Side-chain changes in a minibinder designed against PqiC

Target, the membrane integrity-associated transporter subunit PqiC from an Alphaproteobacteria bacterium (possibly a single domain): MALVVALSACAGPPPREYVLRTTATVDPSATLGAASPVVQVERVVLPDYLDTRDIVTRRDREVVTSETGRWAERLSLGATRLLAASLAAHLNGVAVTSTQPIDPPVMRVAVDVLRFDVVHDGPVVLTARWTITDGTGQKSLATAQATLQESVAGTRDDAVVAAMSLALEKLANRISAGIEPNLARRN

Starting binder, 66 residues: RRDEDEVVIVFLPELREELRAAAEYNEDGRLVFPDHPAMRRYPDDVARVEFDEDEERFYFYFDDDQ

The predicted pose of the binder on its target:
């Protein structure tokens, strides 16, 4: 018992680390240059209990964290990065950044995630509200909201991560619906 | 019934009025935007669009491939 407790300081492998990943591919025929418009995705705002490196599941009012997996970076940063990458795949000829560009962007996207729950024995539920503004952030060009769901294929961390990534990919596709009409008007 | 994701979008008034003026209903009773450059991807990514006259906003419905 005491020797086993002392060896517990070397217990178990460390948690696996995961990234949110889009399946979208960059169109190789798309050309980006100095004249390409830039859209900035601002850092996604999450509920505080989600903006950690813990992979979180909900059991009604209870928040449960994974003991076997964690995010490689804060969820808000990973979500911002995925949204920018997925939007870039949807918006042909547009540079999309998750960081503040040196020159002002033509548009900014501010995303407020109201819910991003992995429901125990249920789906991922993503509820978001977003605003598309001009490059200064002062003029609203569109506001929108949606609730999206994704099935979780199993109970393991990789199934949860895949479902959360797909939910964010869907969100990026929905955000593009508000961006494209405003881009077309610039020409 | 189909599993569709609803997106509520409120555009800047000038763009909203452009889209309303360009909108038509096709044979299936769906709202479409023929020849409007801002909407050239419809219906490729969007299953249907509705406009609420009272709230003056668009509802975009995306197919959820589940």
């Amino acid at each position: 018992m005491a020797l086993v407790v002392a060896l517990s300081a070397c217990a178990g492998p460390p948690p696996r680390e995961y990234v949110l990943r889009t399946t979208a591919t960059v169109d190789p025929s798309a050309t980006l240059g100095a004249a390409s418009p830039v859209v900035q995705v601002e850092r996604v705002v999450l509920p505080d209990y989600l903006d950690t490196r813990d992979i979180v599941t909900r059991r009604d009012r209870e928040v449960v964290t994974s003991e076997t997996g964690r995010w490689a970076e804060r969820l808000s940063l990973g979500a911002t990065r995925l949204l920018a990458a997925s939007l870039a795949a949807h918006l042909n000829g547009v540079a999309v950044t998750s960081t503040q560009p040196i020159d002002p962007p033509v548009m900014r996207v501010a995303v407020d995630v109201l819910r991003f729950d992995v429901v125990h024995d249920g789906p991922v539920v993503l509820t978001a509200r977003w605003t598309i503004t001009d490059g200064t952030g002062q003029k609203s060009l569109a506001t929108a909201q949606a609730t999206l769901q994704e099935s979780v294929a199993g109970t393991r961390d990789d199934a949860v991560v895949a479902a959360m990534s797909l939910a964010l990919e869907k969100l990026a596709n929905r955000i593009s619906a508000g961006i494209e009409p405003n881009l077309a008007r610039r020409n | 019934r189909r599993d569709e994701d609803e997106v509520v979008i409120v555009f800047l008034p000038e763009l909203r009025e452009e889209l309303r003026a360009a909108a038509e209903y096709n044979e299936d009773g769906r709202l479409v935007f023929p020849d409007h450059p801002a909407m050239r991807r419809y219906p490729d990514d969007v299953a249907r669009v509705e406009f609420d006259e009272d709230e003056e906003r668009f509802y975009f419905y995306f197919d959820d491939d589940q």

The site combines a target strand running from Leu141 to Glu150 with a helical face between Lys170 and Arg185. The binder's first strand pairs with the target strand through backbone hydrogen bonds, while its Val7, Ile9 and Phe11 side chains reach Trp130, Ala144, Ala177, Pro181 and nearby target residues. Salt bridges to target Lys170, Arg174, Glu180 and Arg185 border this largely nonpolar center. All structures and binding outcomes here are predictions, with no affinity measurements behind them.

Each variant is made from, and compared with, the running best, initially the starting binder. Changes always refer to binder positions.

Variant 1. E18I is strongly disfavored by the calculation. Glu18, in the binder's first helix, forms a salt bridge with target Arg185. Isoleucine cannot pair with that charge, which may explain the result, although the variant yields no reliable complex to inspect.

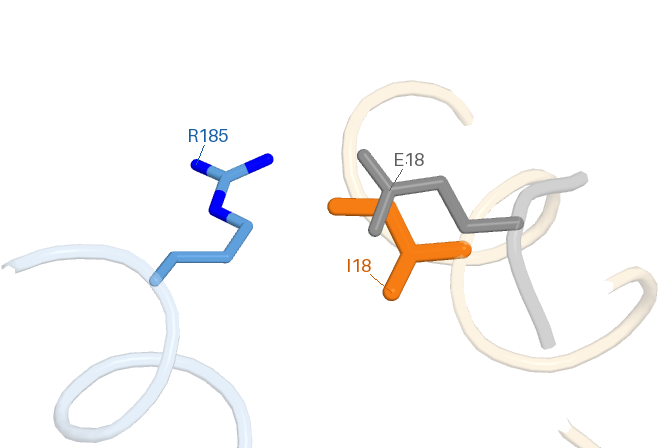
E18I beside target Arg185, with the old side chain in gray, the new in orange and target residues in blue. Only one of the repeated predictions is pictured each time, with dashes for its possible hydrogen bonds; the text follows the consensus of the predictions, so the two can differ.

Variant 2. With D5Y, predicted binding is much weaker. Asp5, on the binder's first strand, touches target Leu148 and pairs with Lys170 and Arg174. The variant cannot be placed with confidence, but a bulky, neutral ring is plausibly a poor substitute for a carboxylate between basic residues.

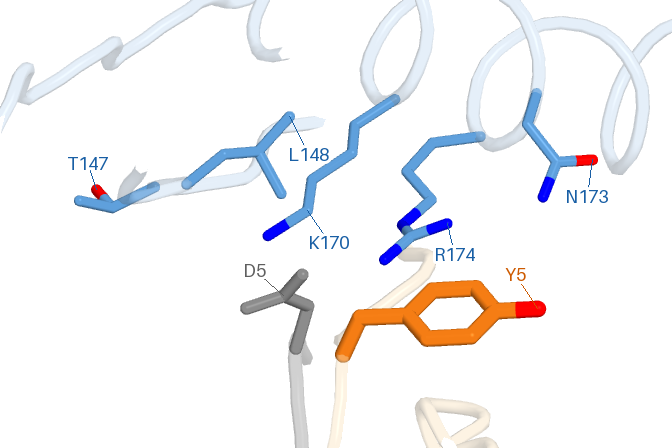
D5Y, overlaid on the earlier pose, with target Thr147, Leu148, Lys170, Asn173 and Arg174.

Variant 3. V10S is expected to give a stronger binder and becomes the running best. Position 10 hydrogen-bonds to target Thr143 through its backbone, as either valine or serine. A small polar side chain may suit this part of the strand, but the unchanged contact does not explain the gain.

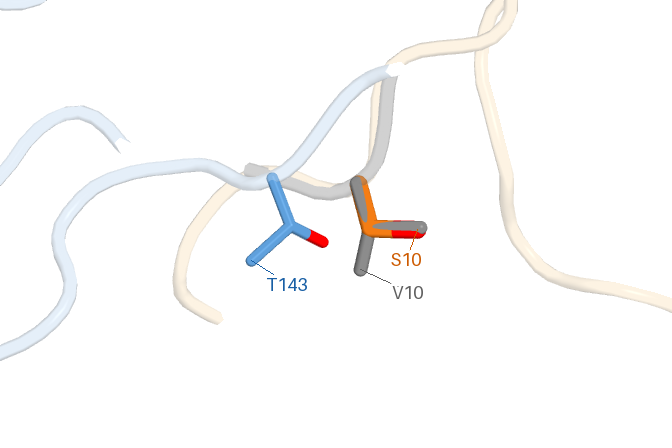
V10S with target Thr143.

Variant 4. The calculation favors Y42L, which is carried forward. Neither tyrosine nor leucine makes a persistent target contact from this position in the binder's second helix in these models. A smaller aliphatic side chain might help the helix settle, though no direct contact shows this.

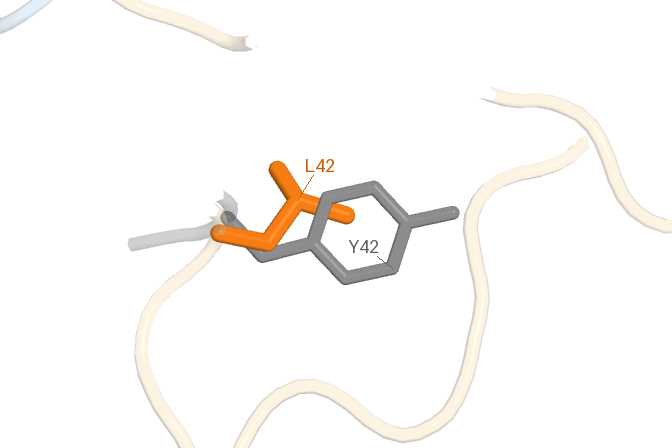
Y42L, with no target residue near enough to draw.

Variant 5. V8I, L12K and E14D together leave predicted binding about the same and are not kept. Binder Ile8 adds packing against target Gln145, and Asp14 forms a salt bridge with Arg185, which Glu14 only grazed. Lys12 retains the backbone bond to target Leu141 but puts a positive charge beside Lys139, where leucine had packed. Gains and losses may cancel.

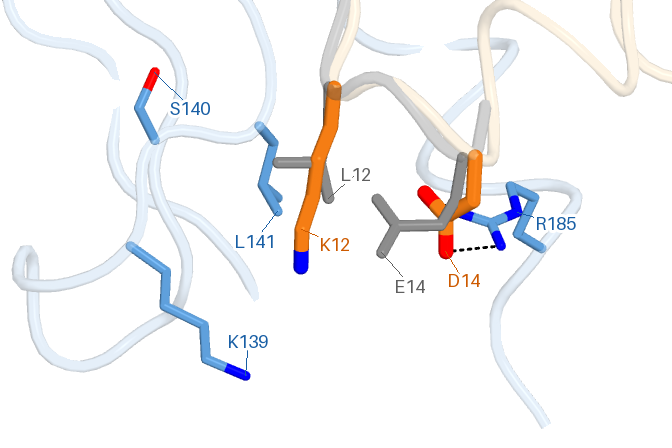
L12K and E14D with target Lys139, Ser140, Leu141 and Arg185.

Variant 6. D5E with V8N is expected to be a far weaker binder. In the running best, Asp5 pairs with target Arg174 and Val8 bonds to the backbone of Gln145; the variant has no dependable pose. Glutamate preserves the charge, whereas asparagine favors strands less than valine does. This casts suspicion on V8N without isolating it.

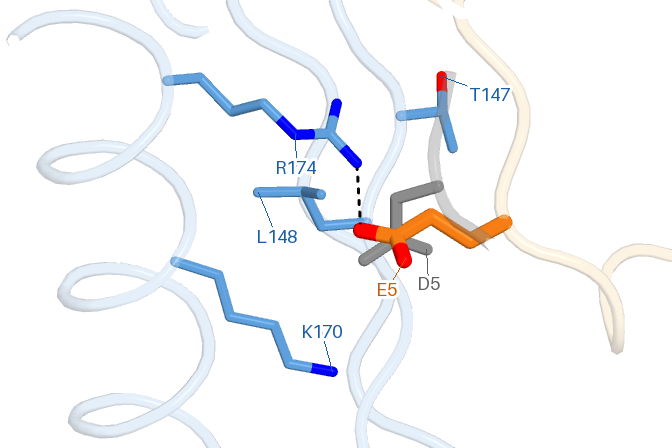
D5E with target Thr147, Leu148, Lys170 and Arg174.

Variant 7. Predicted binding is also much weaker for V8N with H36Y. Binder His36 lies in a loop without lasting target contact, while Val8 belongs to the paired strand. Again no trustworthy complex emerges. The recurrence of Asn8 suggests a disturbed strand, although Tyr36 could contribute.

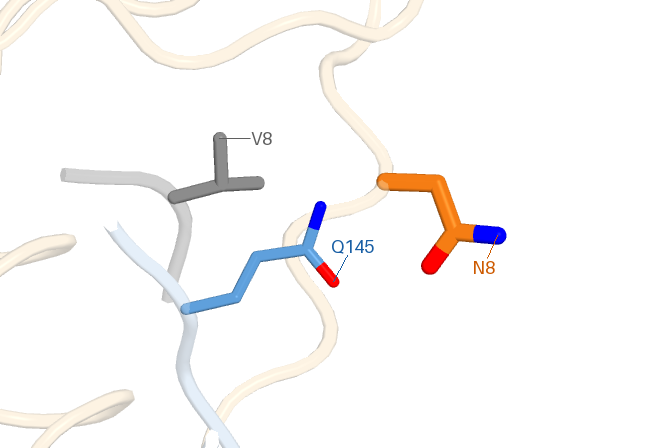
V8N, overlaid on the earlier pose, with target Gln145.

Variant 8. M39L is disfavored by the calculation. In the binder's second helix, Leu39 packs against target Pro181, which Met39 only brushes, but neighboring Ala38 loses its own contact with that proline. The branched side chain may shift the helix, so closer packing at one position need not help overall.

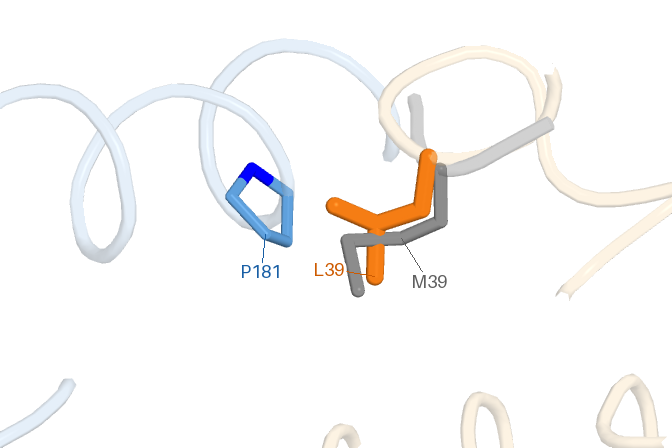
M39L with target Pro181.

Variant 9. P43E with D65G is expected to be a stronger binder, and both changes enter the running best. Gly65 removes a binder carboxylate that lay near target Glu150, probably easing repulsion. Position 43 has no stable target contact before or after, but replacing proline could regularize the second helix, whose Ala38 moves from target Pro181 to Glu180. Either change could account for the gain.

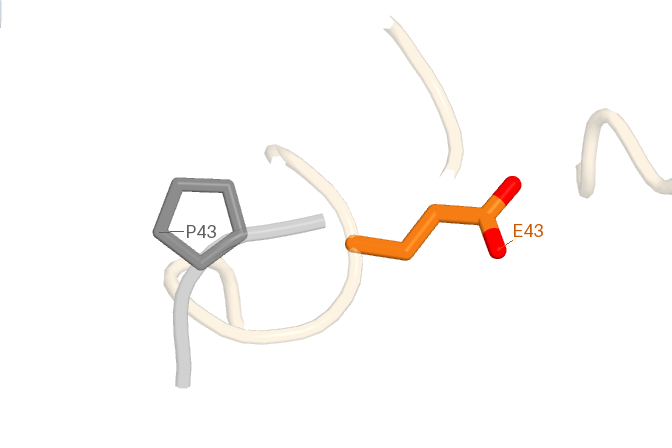
P43E, with the old binder overlaid on the new pose and no target residue near enough to draw.

Variant 10. V46A weakens predicted binding. Neither valine nor alanine at this binder loop position makes sustained contact with the target, so the interface offers no explanation. Valine may instead support the binder's own fold.

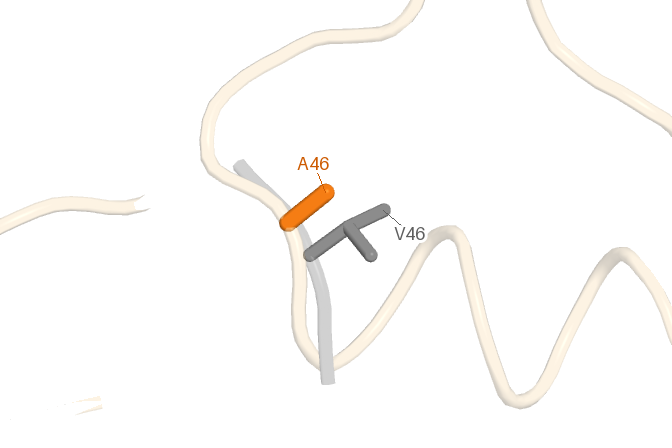
V46A, with no target residue within drawing range.

Variant 11. D5E alone makes little difference to the calculation and is not adopted here. Binder Glu5 keeps the contact with target Leu148 and the salt bridges to Lys170 and Arg174, while adding packing on Lys170 and a hydrogen bond to the Gln149 backbone. Either acid appears to serve, which points further toward V8N as the liability in variant 6.

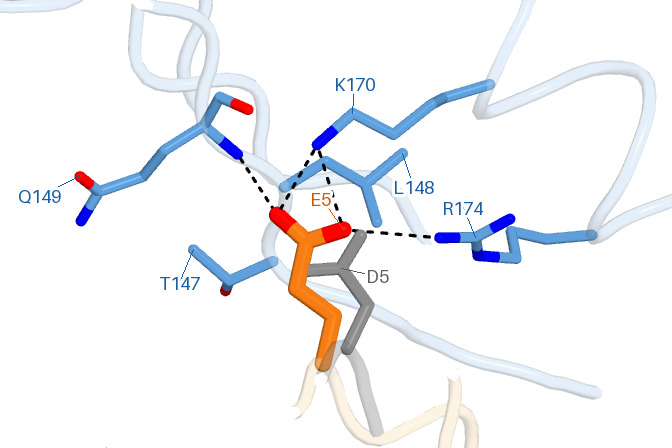
D5E with target Thr147, Leu148, Gln149, Lys170 and Arg174.

Variant 12. L42Y with F62Y gives weaker predicted binding. Binder Leu42 now rests against target Ala177 and Pro181. Tyrosine gives up the proline contact while hydrogen-bonding to the backbone at Ser176 and Ala177. Position 62 lies against target Arg174 with either ring. Together with variant 4, this suggests that leucine better suits the nonpolar patch, though F62Y may share the cost.

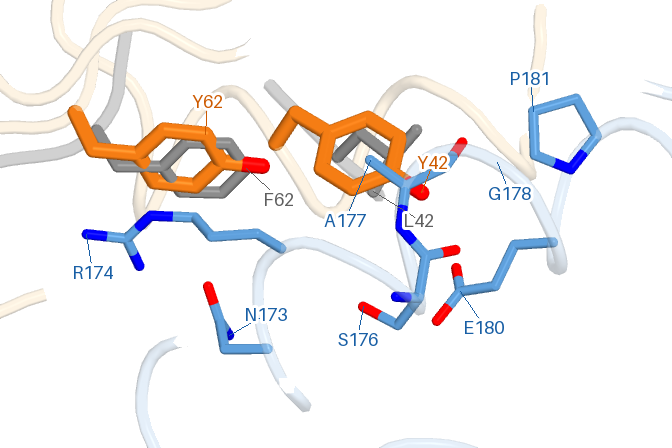
L42Y and F62Y with target Asn173, Arg174, Ser176, Ala177, Gly178, Glu180 and Pro181.

Variant 13. The combination of D5E, E6V and D45K is favored by the calculation and becomes the running best. Binder Asp45 scarcely reaches target Asn173, whereas the longer, positive Lys45 hydrogen-bonds to Asn173 and Ser176 and forms a salt bridge with Glu180. Glu5 again reaches the Gln149 backbone. Val6, like Glu6, only skims the target but may stabilize the binder strand. Since D5E alone was neutral, D45K and E6V are the likelier contributors, and they cannot be separated.

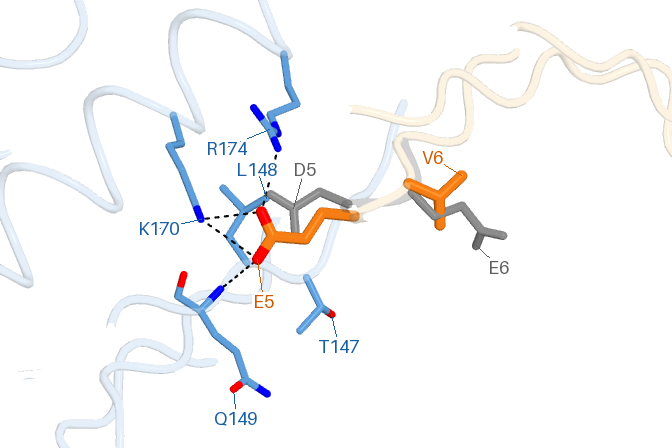
D5E and E6V with target Thr147, Leu148, Gln149, Lys170 and Arg174.

Variant 14. Predicted binding is essentially unchanged by D64P, which is set aside. Binder Asp64, in the terminal loop, touches target Lys170 and pairs with Arg174. Proline loses that charge, but its backbone bonds to Lys170, and the backbone of binder Gln66 bonds to Arg174. These contacts may compensate for the lost salt bridge.

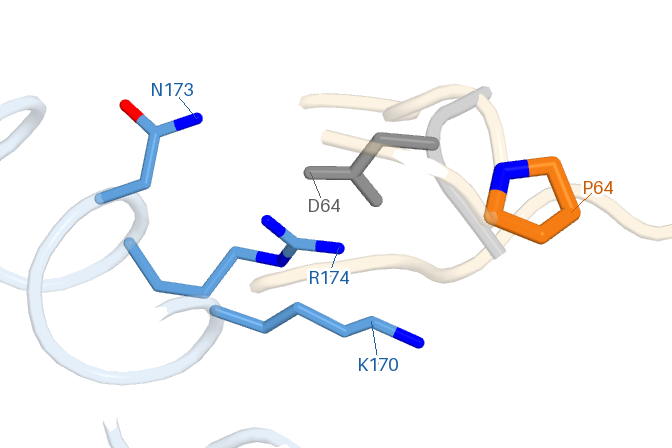
D64P with target Lys170, Asn173 and Arg174.

Variant 15. The calculation is indifferent to R20L with R40Q, and the running best stands. These positions, in the binder's first and second helices, lack persistent target contacts before and after. Binder Leu19 gains a contact with target Pro181, with no evident net benefit.

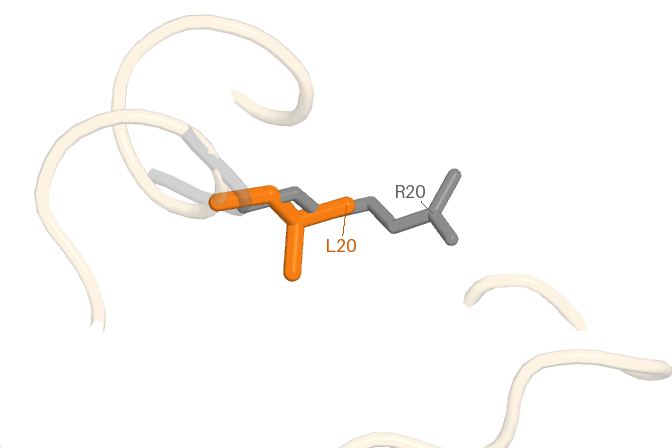
R20L, with no target residue close enough to show.

Variant 16. V8N, L19I and E56Y together are expected to make a weaker binder. Asn8 loses the backbone bond to target Gln145, Ile19 only grazes Pro181, and Tyr56 stays clear of the target. Binder Lys45 also loses its hydrogen bonds to target Asn173 and Ser176. Looser strand pairing is a plausible cause, but the changes are not tested separately.

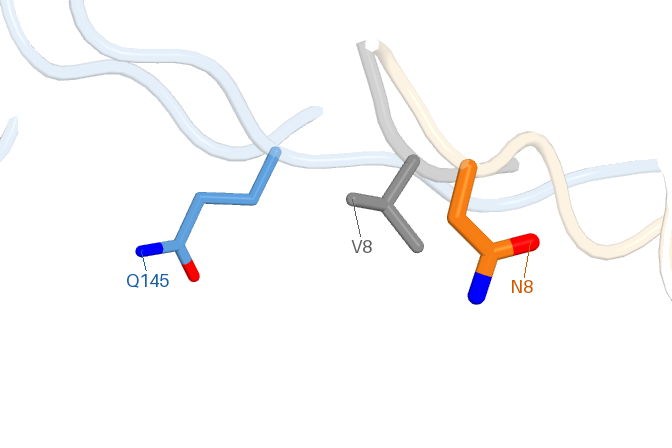
V8N with target Gln145.

Variant 17. M39L, applied to the current running best, is again disfavored by the calculation. Methionine and leucine both pack against target Pro181 here. With leucine, binder Ala38 moves from target Glu180 to Ala184, and Lys45 loses its bond to Asn173. As in variant 8, the rearrangement suggests that flexible methionine seats the second helix better.

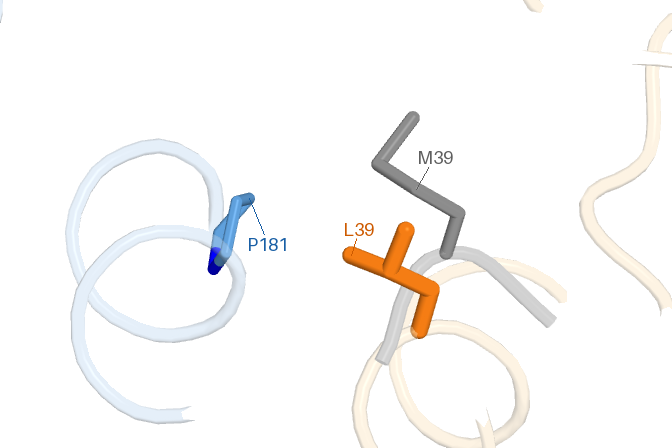
M39L beside target Pro181.

Variant 18. For V8N with V46A, predicted binding is weaker. Asn8 retains the backbone bond to target Gln145 this time, and position 46 remains out of contact. Binder Arg57 and Asp64 gain polar contacts with target Thr143 and Lys170, respectively, while Lys45 loses its bond to Asn173. V46A was already unfavorable alone, so the loss cannot be assigned to Asn8.

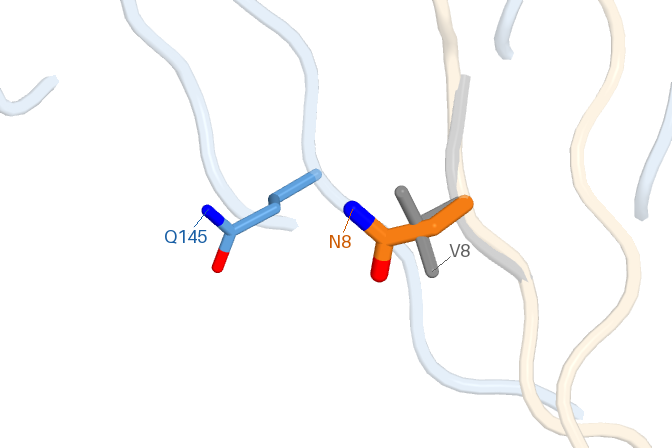
V8N beside target Gln145.

The overall best is variant 13, which carries D5E, E6V, V10S, Y42L, P43E, D45K and D65G. Its interface is modelled with confidence, and its predicted binding is much stronger than that of the starting binder.

Final binder: RRDEEVVVISFLPELREELRAAAEYNEDGRLVFPDHPAMRRLEDKVARVEFDEDEERFYFYFDDGQ

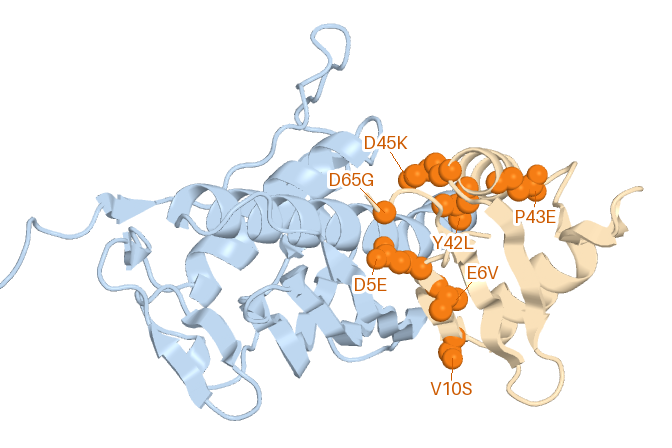
The whole final complex, with the target in pale blue, the binder in pale orange and side chains that differ from the start as orange spheres.

The predictions favor a binder that pairs its backbone with target Leu141, Thr143 and Gln145 through positions 12, 10 and 8. Serine is preferred to valine at 10, while valine, or possibly isoleucine, suits 8. Nonpolar Val7, Ile9, Phe11, Leu15 and Phe62 cover the center of the site, although their importance is not individually tested. Near target Ala177 and Pro181, the calculation prefers methionine at binder position 39 and leucine at 42.

Around that center, the predictions favor complementary charges: aspartate or glutamate at binder position 5 for target Lys170 and Arg174, and glutamate at 18 for Arg185. The best design also directs Arg41 and Lys45 toward target Glu180 and has no acid at 65 beside Glu150, though the changes at 45 and 65 are favored only in combinations. The calculations argue against binder Tyr5, Ile18, Leu39, Tyr42 and Ala46, and against Asn8, which is never tested alone but accompanies weaker predicted binding wherever it appears.